Target, a Chlorovirus deoxynucleoside kinase domain-containing protein: MIISVDGLMGSGKTTLLDRLEKRGFKVFREPVGEWKFLNKFYKNPKKYALALQLEILVSFTKYTFTEDIVFTERCPQVSHYVFAKMLSAKGTLTDEEMATYKNFYDKMNLWKPDVHIFLKCPIDVCEQRLKRRSDSYTIDTEYMERLEKYYSIFNKYTNSTPIKFIDASKNEDEVEEDFMNQVKDFVE

Starting design, a 66-residue minibinder: DDDDDDEDDELIIELIQIIIEMKKKGDAEKAMKKYEEKEKKITNKDYKKLADALKIALILLIAEKQ

A model of the two together, with the target as the first chain:
Amino acid sequence: MIISVDGLMGSGKTTLLDRLEKRGFKVFREPVGEWKFLNKFYKNPKKYALALQLEILVSFTKYTFTEDIVFTERCPQVSHYVFAKMLSAKGTLTDEEMATYKNFYDKMNLWKPDVHIFLKCPIDVCEQRLKRRSDSYTIDTEYMERLEKYYSIFNKYTNSTPIKFIDASKNEDEVEEDFMNQVKDFVE
Amino acid sequence: DDDDDDEDDELIIELIQIIIEMKKKGDAEKAMKKYEEKEKKITNKDYKKLADALKIALILLIAEKQ
């Protein structure tokens, strides 16, 4: 069973995944530090967007699911229908680049979660949490708003995969407890 | 090793352009020949792995069009 965990930056996704790992669960994290094109994308988005998006999909192909239950940080469907779609709509990916991305996505037999879990957290709370971190990345409120819009669309149209929502504006202990209550039937 | 990463970045972008051109024009033999010639120039181990993964997508695209 594959359970994906999603949310905006600053929603507490990393903390929740750390706590799941401490509980002894297998957790697959986004290998952000291995993405060679990420920093180049921030410096020149139009030049590097497709390379980054393909690199991200390739990183998902490397997952090996051997445990009865695993948790993943995001999933291939979110990479396509939230992140790549947002870049295409903004013109950062050209129509030809998006068509090539979609072809890659369709051909690579990418895994699909059995359940999506979305950490629902207001942007202002996410931004406050990110400011308290020593993260090196600059927050762009317009980017966060656009990302929230595309997640909202994705979250409505996941009719092939169940989605569960958790109020991630709560403290970390309460979020973990709510999460465990939502998944207890799978983990017990 | 670090300076080679910038040259390998450009090679990956070129490989992606070959895939785009193959999808658009459909000349499989030309696309694969160019791809293999360019991928040989990649020196960074991680970029070689990325190029190998992208090549699978190119192979599958070629197979579908035939």
């Amino acid at each position: 069973m594959i359970i994906s965990v999603d949310g905006l930056m600053g929603s507490g996704k990393t903390t929740l995944l750390d706590r799941l790992e401490k509980r002894g669960f297998k957790v697959f994290r986004e290998p952000v530090g291995e993405w060679k094109f990420l920093n180049k994308f921030y410096k020149n988005p139009k030049k590097y967007a497709l390379a980054l998006q393909l690199e991200i999909l390739v990183s998902f192909t490397k997952y090996t699911f051997t445990e009865d239950i695993v948790f993943t940080e995001r999933c291939p469907q979110v990479s396509h229908y939230v992140f790549a779609k947002m870049l295409s709509a903004k013109g950062t990916l050209t129509d030809e680049e998006m068509a090539t991305y979609k072809n890659f996505y369709d051909k690579m037999n990418l895994w699909k979660p059995d359940v999506h879990i979305f950490l629902k957290c207001p942007i202002d709370v996410c931004e406050q949490r990110l400011k308290r971190r020593s993260d090196s990345y600059t927050i762009d409120t317009e980017y966060m708003e656009r990302l929230e819009k595309y997640y909202s669309i994705f979250n409505k149209y996941t009719n092939s995969t169940p989605i569960k929502f958790i109020d991630a504006s709560k403290n970390e202990d309460e979020v973990e407890e709510d999460f465990m209550n939502q998944v207890k039937d799978f983990v017990e | 090793d670090d300076d080679d990463d910038d040259e390998d970045d450009e090679l990956i972008i070129e490989l992606i352009q070959i895939i785009i051109e193959m999808k658009k024009k459909g000349d499989a033999e030309k696309a694969m020949k160019k791809y293999e010639e360019k991928e040989k120039k990649i020196t960074n181990k991680d970029y070689k792995k990325l190029a190998d993964a992208l090549k699978i997508a190119l192979i599958l695209l070629i197979a579908e069009k035939q």

The site is mostly helical, with hydrophobic target residues such as Phe37, Leu54, Val58 and Phe104 alongside charged ones such as Lys40, Glu96 and Lys107. The binder meets it with helices 1 and 3, and all mutations are in the binder. Every structure and effect reported here is computed, not measured.

Step 1 is Leu50→Arg + Ala57→Trp + Glu64→Gln, all in helix 3. Leu50 rests on target Phe37, Glu55 and Val58, Ala57 on target Phe104, and Glu64 pairs with target Lys107. With these in the sequence, predicted affinity is far lower, and no reliable pose emerges. Buried charge, crowding or the lost salt bridge could each be responsible.

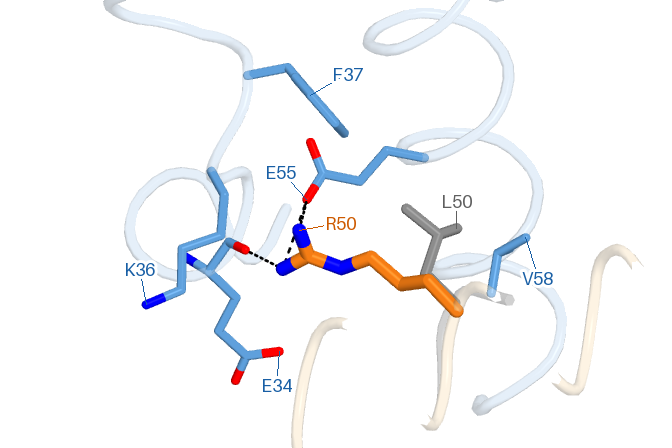
Leu50→Arg near target Phe37, Glu55 and Val58, with the old side chain gray, the new one orange and target residues blue. Each close-up shows one of several predicted models, with close polar atoms joined by dashes; a bond that most other predictions lack is treated as absent in the text.

Step 2 is Ile13→Tyr + Ala57→Lys. Ile13, in helix 1, touches target Tyr48, and Ala57 target Phe104. The variant is predicted to bind far less avidly than the starting design. Its placement is uncertain; perhaps one or both larger side chains lack room.

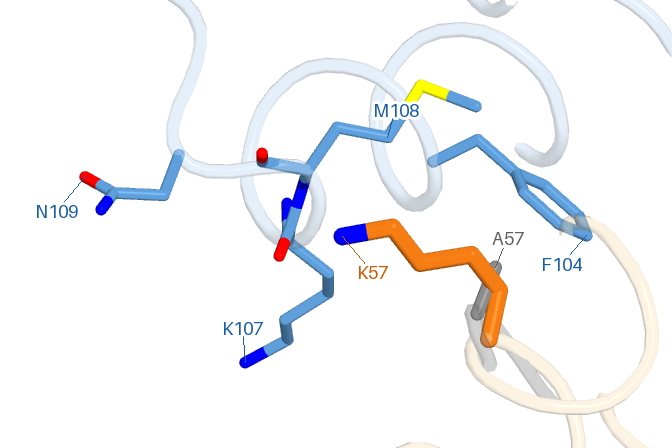
Ala57→Lys near target Phe104, Lys107 and Met108.

Step 3 is Ile19→Val + Lys23→Leu, in helix 1. Ile19 grazes target Thr100, and Lys23 lies against target Ala99. Computed binding comes out far stronger, making this the best design so far. Val19 contacts target Phe104, Leu23 covers target Thr100 and Asn103, and the binder's unchanged Leu61 gains target Asn103 and Lys107. Together, these compact hydrophobic residues may seat both helices more closely.

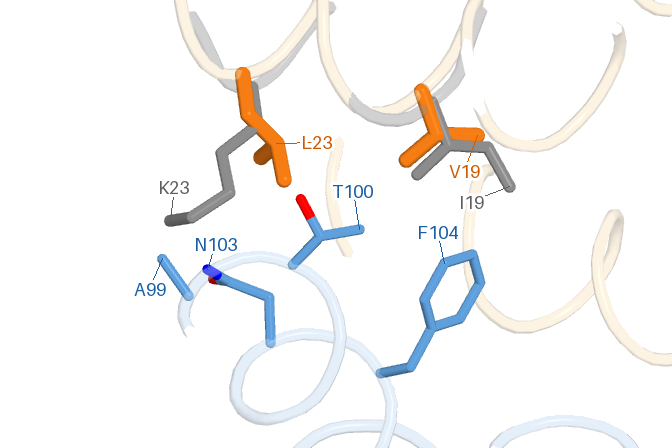
Lys23→Leu and Ile19→Val near target Ala99, Thr100, Asn103 and Phe104.

Step 4 is Leu50→Trp + Ala57→Arg, replacing the residues against target Phe37, Glu55 and Val58 and against target Phe104. The variant is expected to show much weaker binding than the best design so far. No dependable pose forms, possibly because the added bulk holds helix 3 away.

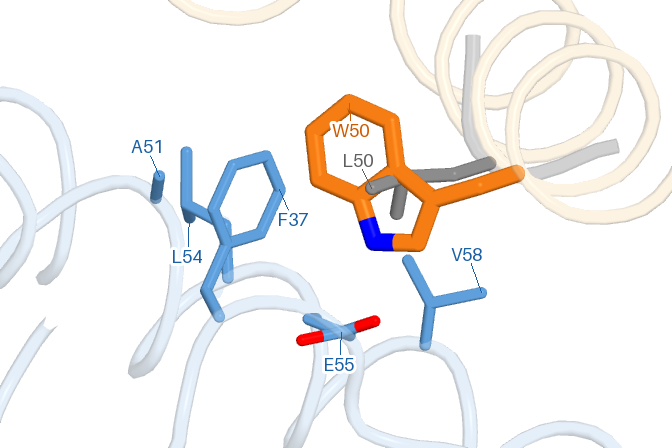
Leu50→Trp near target Phe37, Leu54, Glu55 and Val58.

Step 5 is Ile13→Phe + Lys24→Ala + Glu64→Gln. Ile13 now touches target Lys47 and Tyr48, while Lys24 and Glu64 form salt bridges with target Glu96 and Lys107. Once these mutations are in, predicted affinity falls sharply, with no settled pose. A ring may fit poorly at 13, as in step 2, but the lost charges are also suspects.

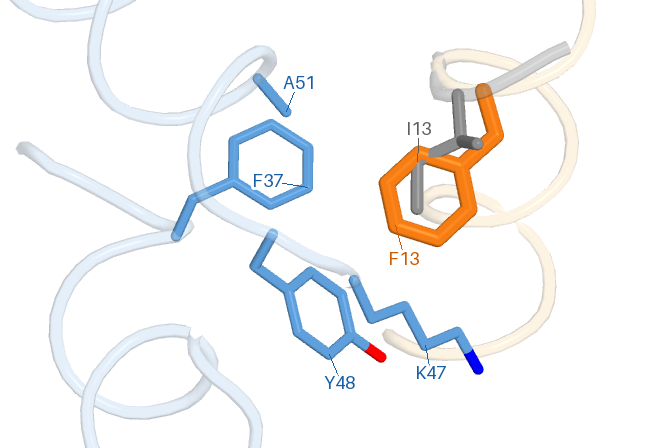
Ile13→Phe near target Phe37, Lys47 and Tyr48.

Step 6 is Leu23→Asn + Lys24→Arg + Leu58→Phe. Leu23 covers target Thr100 and Asn103, Lys24 pairs with target Glu96, and Leu58 brushes target Phe104. The variant is predicted to bind about as well as the best design so far and is set aside. Arg24 keeps the salt bridge, Asn23 and Phe58 make only faint contact, and binder Ile20 gains target Glu96. Leucine at 23 therefore seems dispensable in this combination.

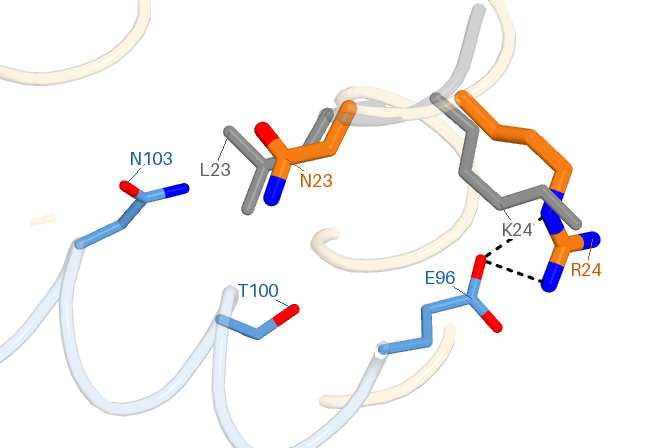
Leu23→Asn and Lys24→Arg near target Glu96, Thr100 and Asn103.

Step 7 is Asp6→Glu + Ile16→Val + Ile20→Val, in helix 1. Asp6 pairs with target Lys40, Ile16 sits on target Leu50, Ala51 and Leu54, and Ile20 on target Thr100. Modelled binding comes out about equal, so the best design so far stays. Glu6 loses its partner and Val16 loses target Ala51, while Val20 adds target Glu96 and Glu97 and binder Gln17 hydrogen-bonds to that Glu97. Gains and losses may cancel.

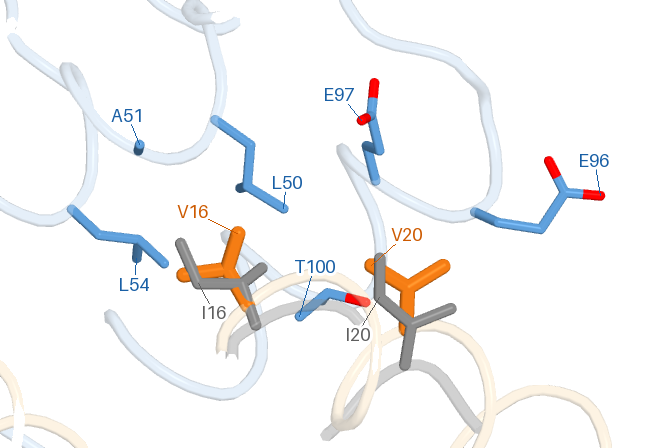
Ile20→Val and Ile16→Val near target Leu50, Leu54, Glu97 and Thr100.

Step 8 is Tyr47→Trp + Ala57→Gln + Leu61→Thr, in helix 3. Tyr47 touches target Lys36 and Phe37, Ala57 target Phe104, and Leu61 target Asn103 and Lys107. Much weaker binding is predicted for this variant. Trp47 keeps the same partners, Gln57 adds target Met108, and Thr61 trades its packing for a hydrogen bond to target Asn103. Polar groups may be poor substitutes along this nonpolar face.

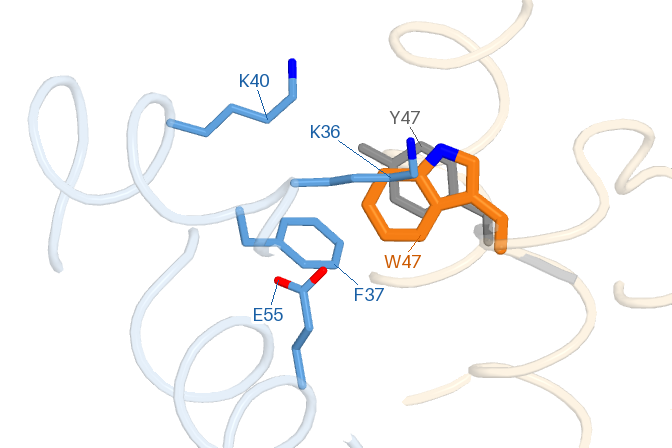
Tyr47→Trp near target Lys36, Phe37 and Lys40.

Step 9 is Ala57→Trp + Leu60→Trp + Leu61→Gln. Ala57 faces target Phe104, both leucines touch target Lys107, and Leu61 also meets target Asn103. With these in place, computed affinity is far lower. Trp57 spreads over target Asn103, Phe104 and Lys107, but Trp60 finds no lasting contact and Gln61 hardly any. The large ring at 57 may prop its neighbours off the surface.

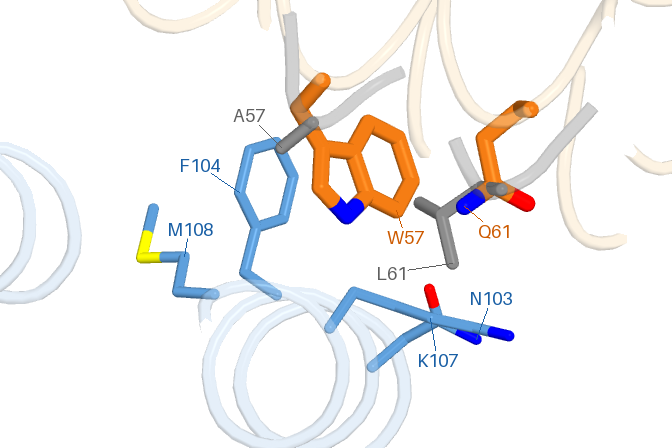
Ala57→Trp and Leu61→Gln near target Asn103, Phe104 and Lys107.

Step 10 is Asp1→Trp + Asn44→Tyr + Leu50→Val. Asp1 and Asn44, in loops, only skim target Lys40 and Lys36, whereas Leu50 nestles against target Phe37, Glu55 and Val58. The variant is expected to bind far less avidly, and its pose is unresolved. Valine may be too short to fill the space, though the loop mutations could contribute.

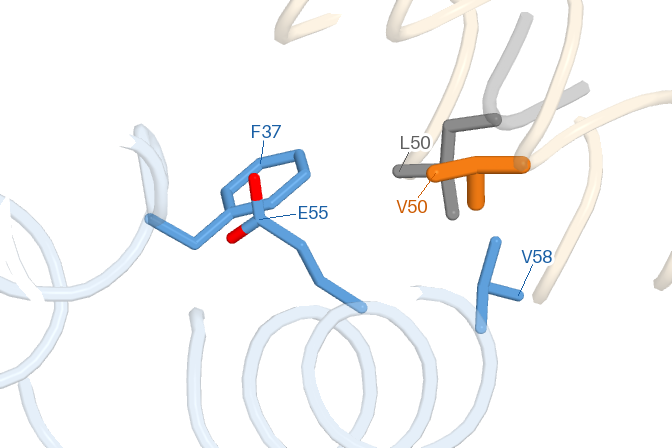
Leu50→Val near target Phe37, Glu55 and Val58.

Step 11 is Asp9→Ala + Ile13→Leu + Ile20→Gln, in helix 1. Asp9 touches target Phe37, pairs with target Lys40 and hydrogen-bonds to target Tyr48; Ile13 contacts target Lys47 and Tyr48, and Ile20 target Thr100. Predicted binding comes out stronger, and this becomes the best design so far. All three keep their packing partners and Ala9 gives up the polar bonds, so contacts do not explain the gain. Higher helix propensity, or removing a charge beside target Phe37, might.

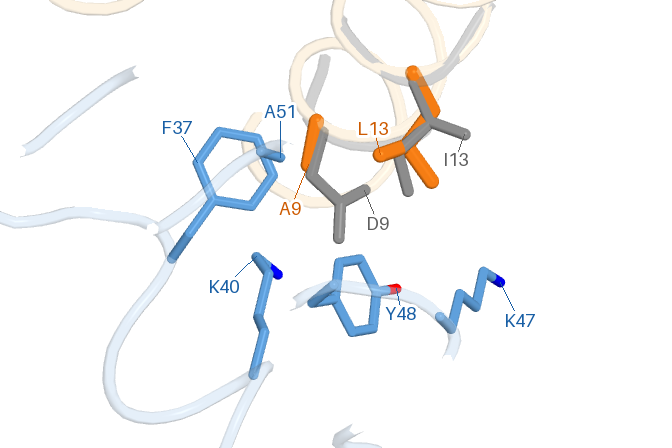
Asp9→Ala and Ile13→Leu near target Phe37, Lys40, Lys47 and Tyr48.

Step 12 is Lys24→Ser + Leu50→Phe. Lys24 pairs with target Glu96, and Leu50 meets target Phe37, Glu55 and Val58. The variant is expected to bind on par with the best design so far and is not kept. Ser24 loses the salt bridge, while Phe50 retains leucine's partners and adds target Leu54. Position 50 apparently accepts a medium-sized hydrophobic ring.

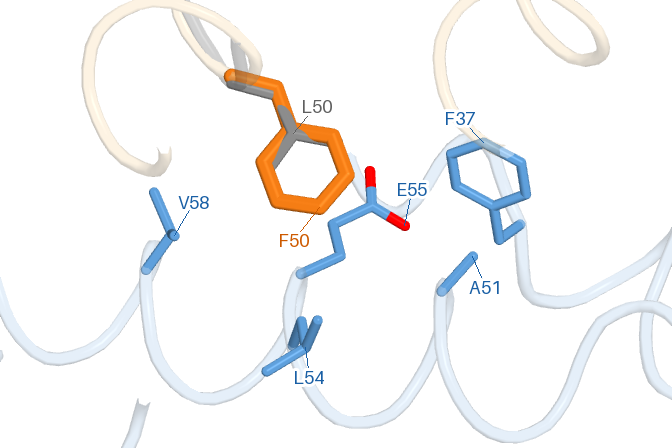
Leu50→Phe near target Phe37, Leu54, Glu55 and Val58.

Step 13 is Leu50→Asn + Leu54→Val. Binder Leu50 has those same partners, and binder Leu54 lies against the target's own Leu54 and Phe104. Once both mutations are in, predicted affinity is much lower. Asn50 only hydrogen-bonds to target Glu55, and Val54 keeps just target Phe104. One polar bond probably cannot repay the lost hydrophobic burial.

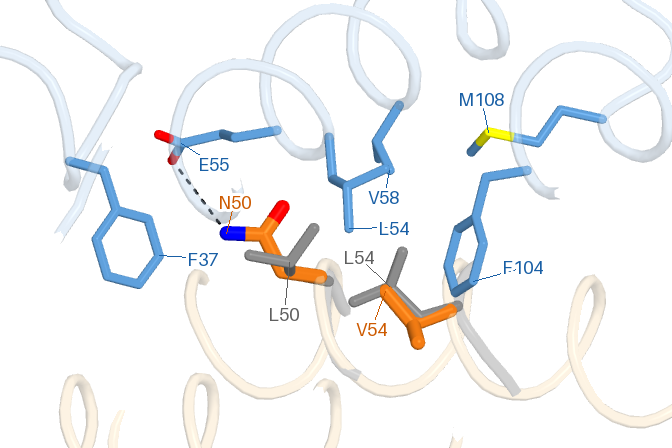
Leu50→Asn and Leu54→Val near target Phe37, Leu54, Glu55 and Phe104.

Step 14 is Val19→Pro + Ala57→Gly, changing two residues that rest on target Phe104. The variant is predicted to bind less avidly than the best design so far. Pro19 has no stable contact, Gly57 only grazes the target, and binder Leu23 loses target Thr100 and Asn103. Proline and glycine both tend to destabilize helices, which may compound the lost packing.

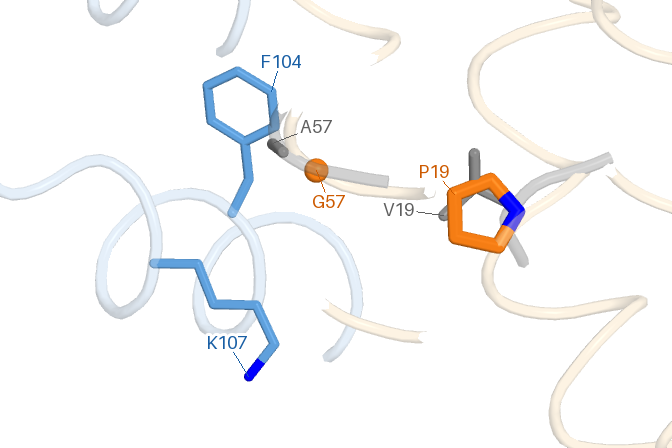
Ala57→Gly and Val19→Pro near target Phe104 and Lys107.

Step 15 is Ile16→Asn + Val19→Ser + Lys24→Tyr. Ile16 sits on target Leu50, Ala51 and Leu54, Val19 on target Phe104, and Lys24 pairs with target Glu96. Computed binding comes out far weaker. The binder shifts to another pose, where Asn16 and Ser19 hydrogen-bond to target Asn103 and Tyr24 has no consistent partner. Losing two hydrophobic anchors plausibly dislodges helix 1.

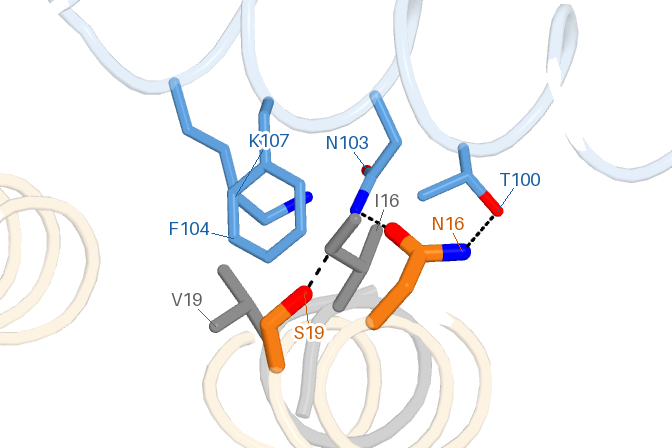
Ile16→Asn and Val19→Ser near target Thr100, Asn103 and Phe104, with the old binder laid onto the new pose.

Step 16 is Asp6→Glu + Gln20→Arg + Glu64→Asp. Asp6 and Glu64 pair with target Lys40 and Lys107, and Gln20 touches target Thr100. The variant is expected to bind on par with the best design so far, which stays. Glu6 again loses its partner, and Asp64 keeps its salt bridge. Arg20 pairs with target Glu96 and Glu97, but binder Lys24 loses its bridge to that Glu96, so the charge pairs may simply trade off.

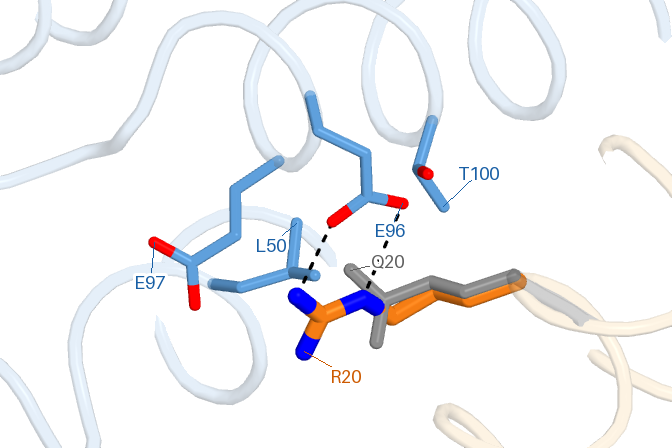
Gln20→Arg near target Glu96, Glu97 and Thr100.

The best design overall comes from step 11 and carries Asp9→Ala + Ile13→Leu + Ile19→Val + Ile20→Gln + Lys23→Leu. It is predicted to bind far more strongly than the start, with a confidently modelled interface.

Final design: DDDDDDEDAELILELIQIVQEMLKKGDAEKAMKKYEEKEKKITNKDYKKLADALKIALILLIAEKQ

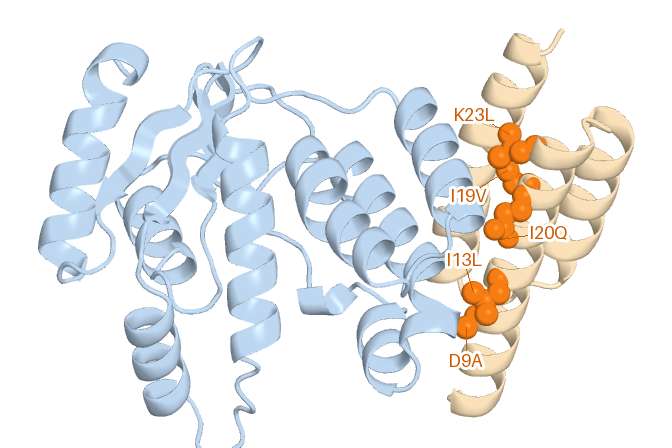
The whole final complex, target pale blue and binder pale orange, with side chains that differ from the start as orange spheres.

For this target, the predictions favor a closely fitted hydrophobic face, although no mutation was tested alone. On binder helix 1, that means Ala9 by target Phe37, leucine rather than an aromatic at 13, isoleucine or valine at 16, and Val19 with Leu23 over target Thr100, Asn103 and Phe104. On helix 3, they favor leucine or phenylalanine at 50, leucines at 54, 60 and 61, and alanine at 57 against target Phe104, where every replacement belonged to a variant with weaker predicted binding.

The rim appears more forgiving. Binder positions 20 and 24 accept varied side chains, and extra salt bridges there bring no evident gain, while an acid at 64 suits target Lys107. The predictions argue against bulk at 57, very large, short or polar residues at 50, helix breakers, and exchanging central hydrophobic packing for hydrogen bonds.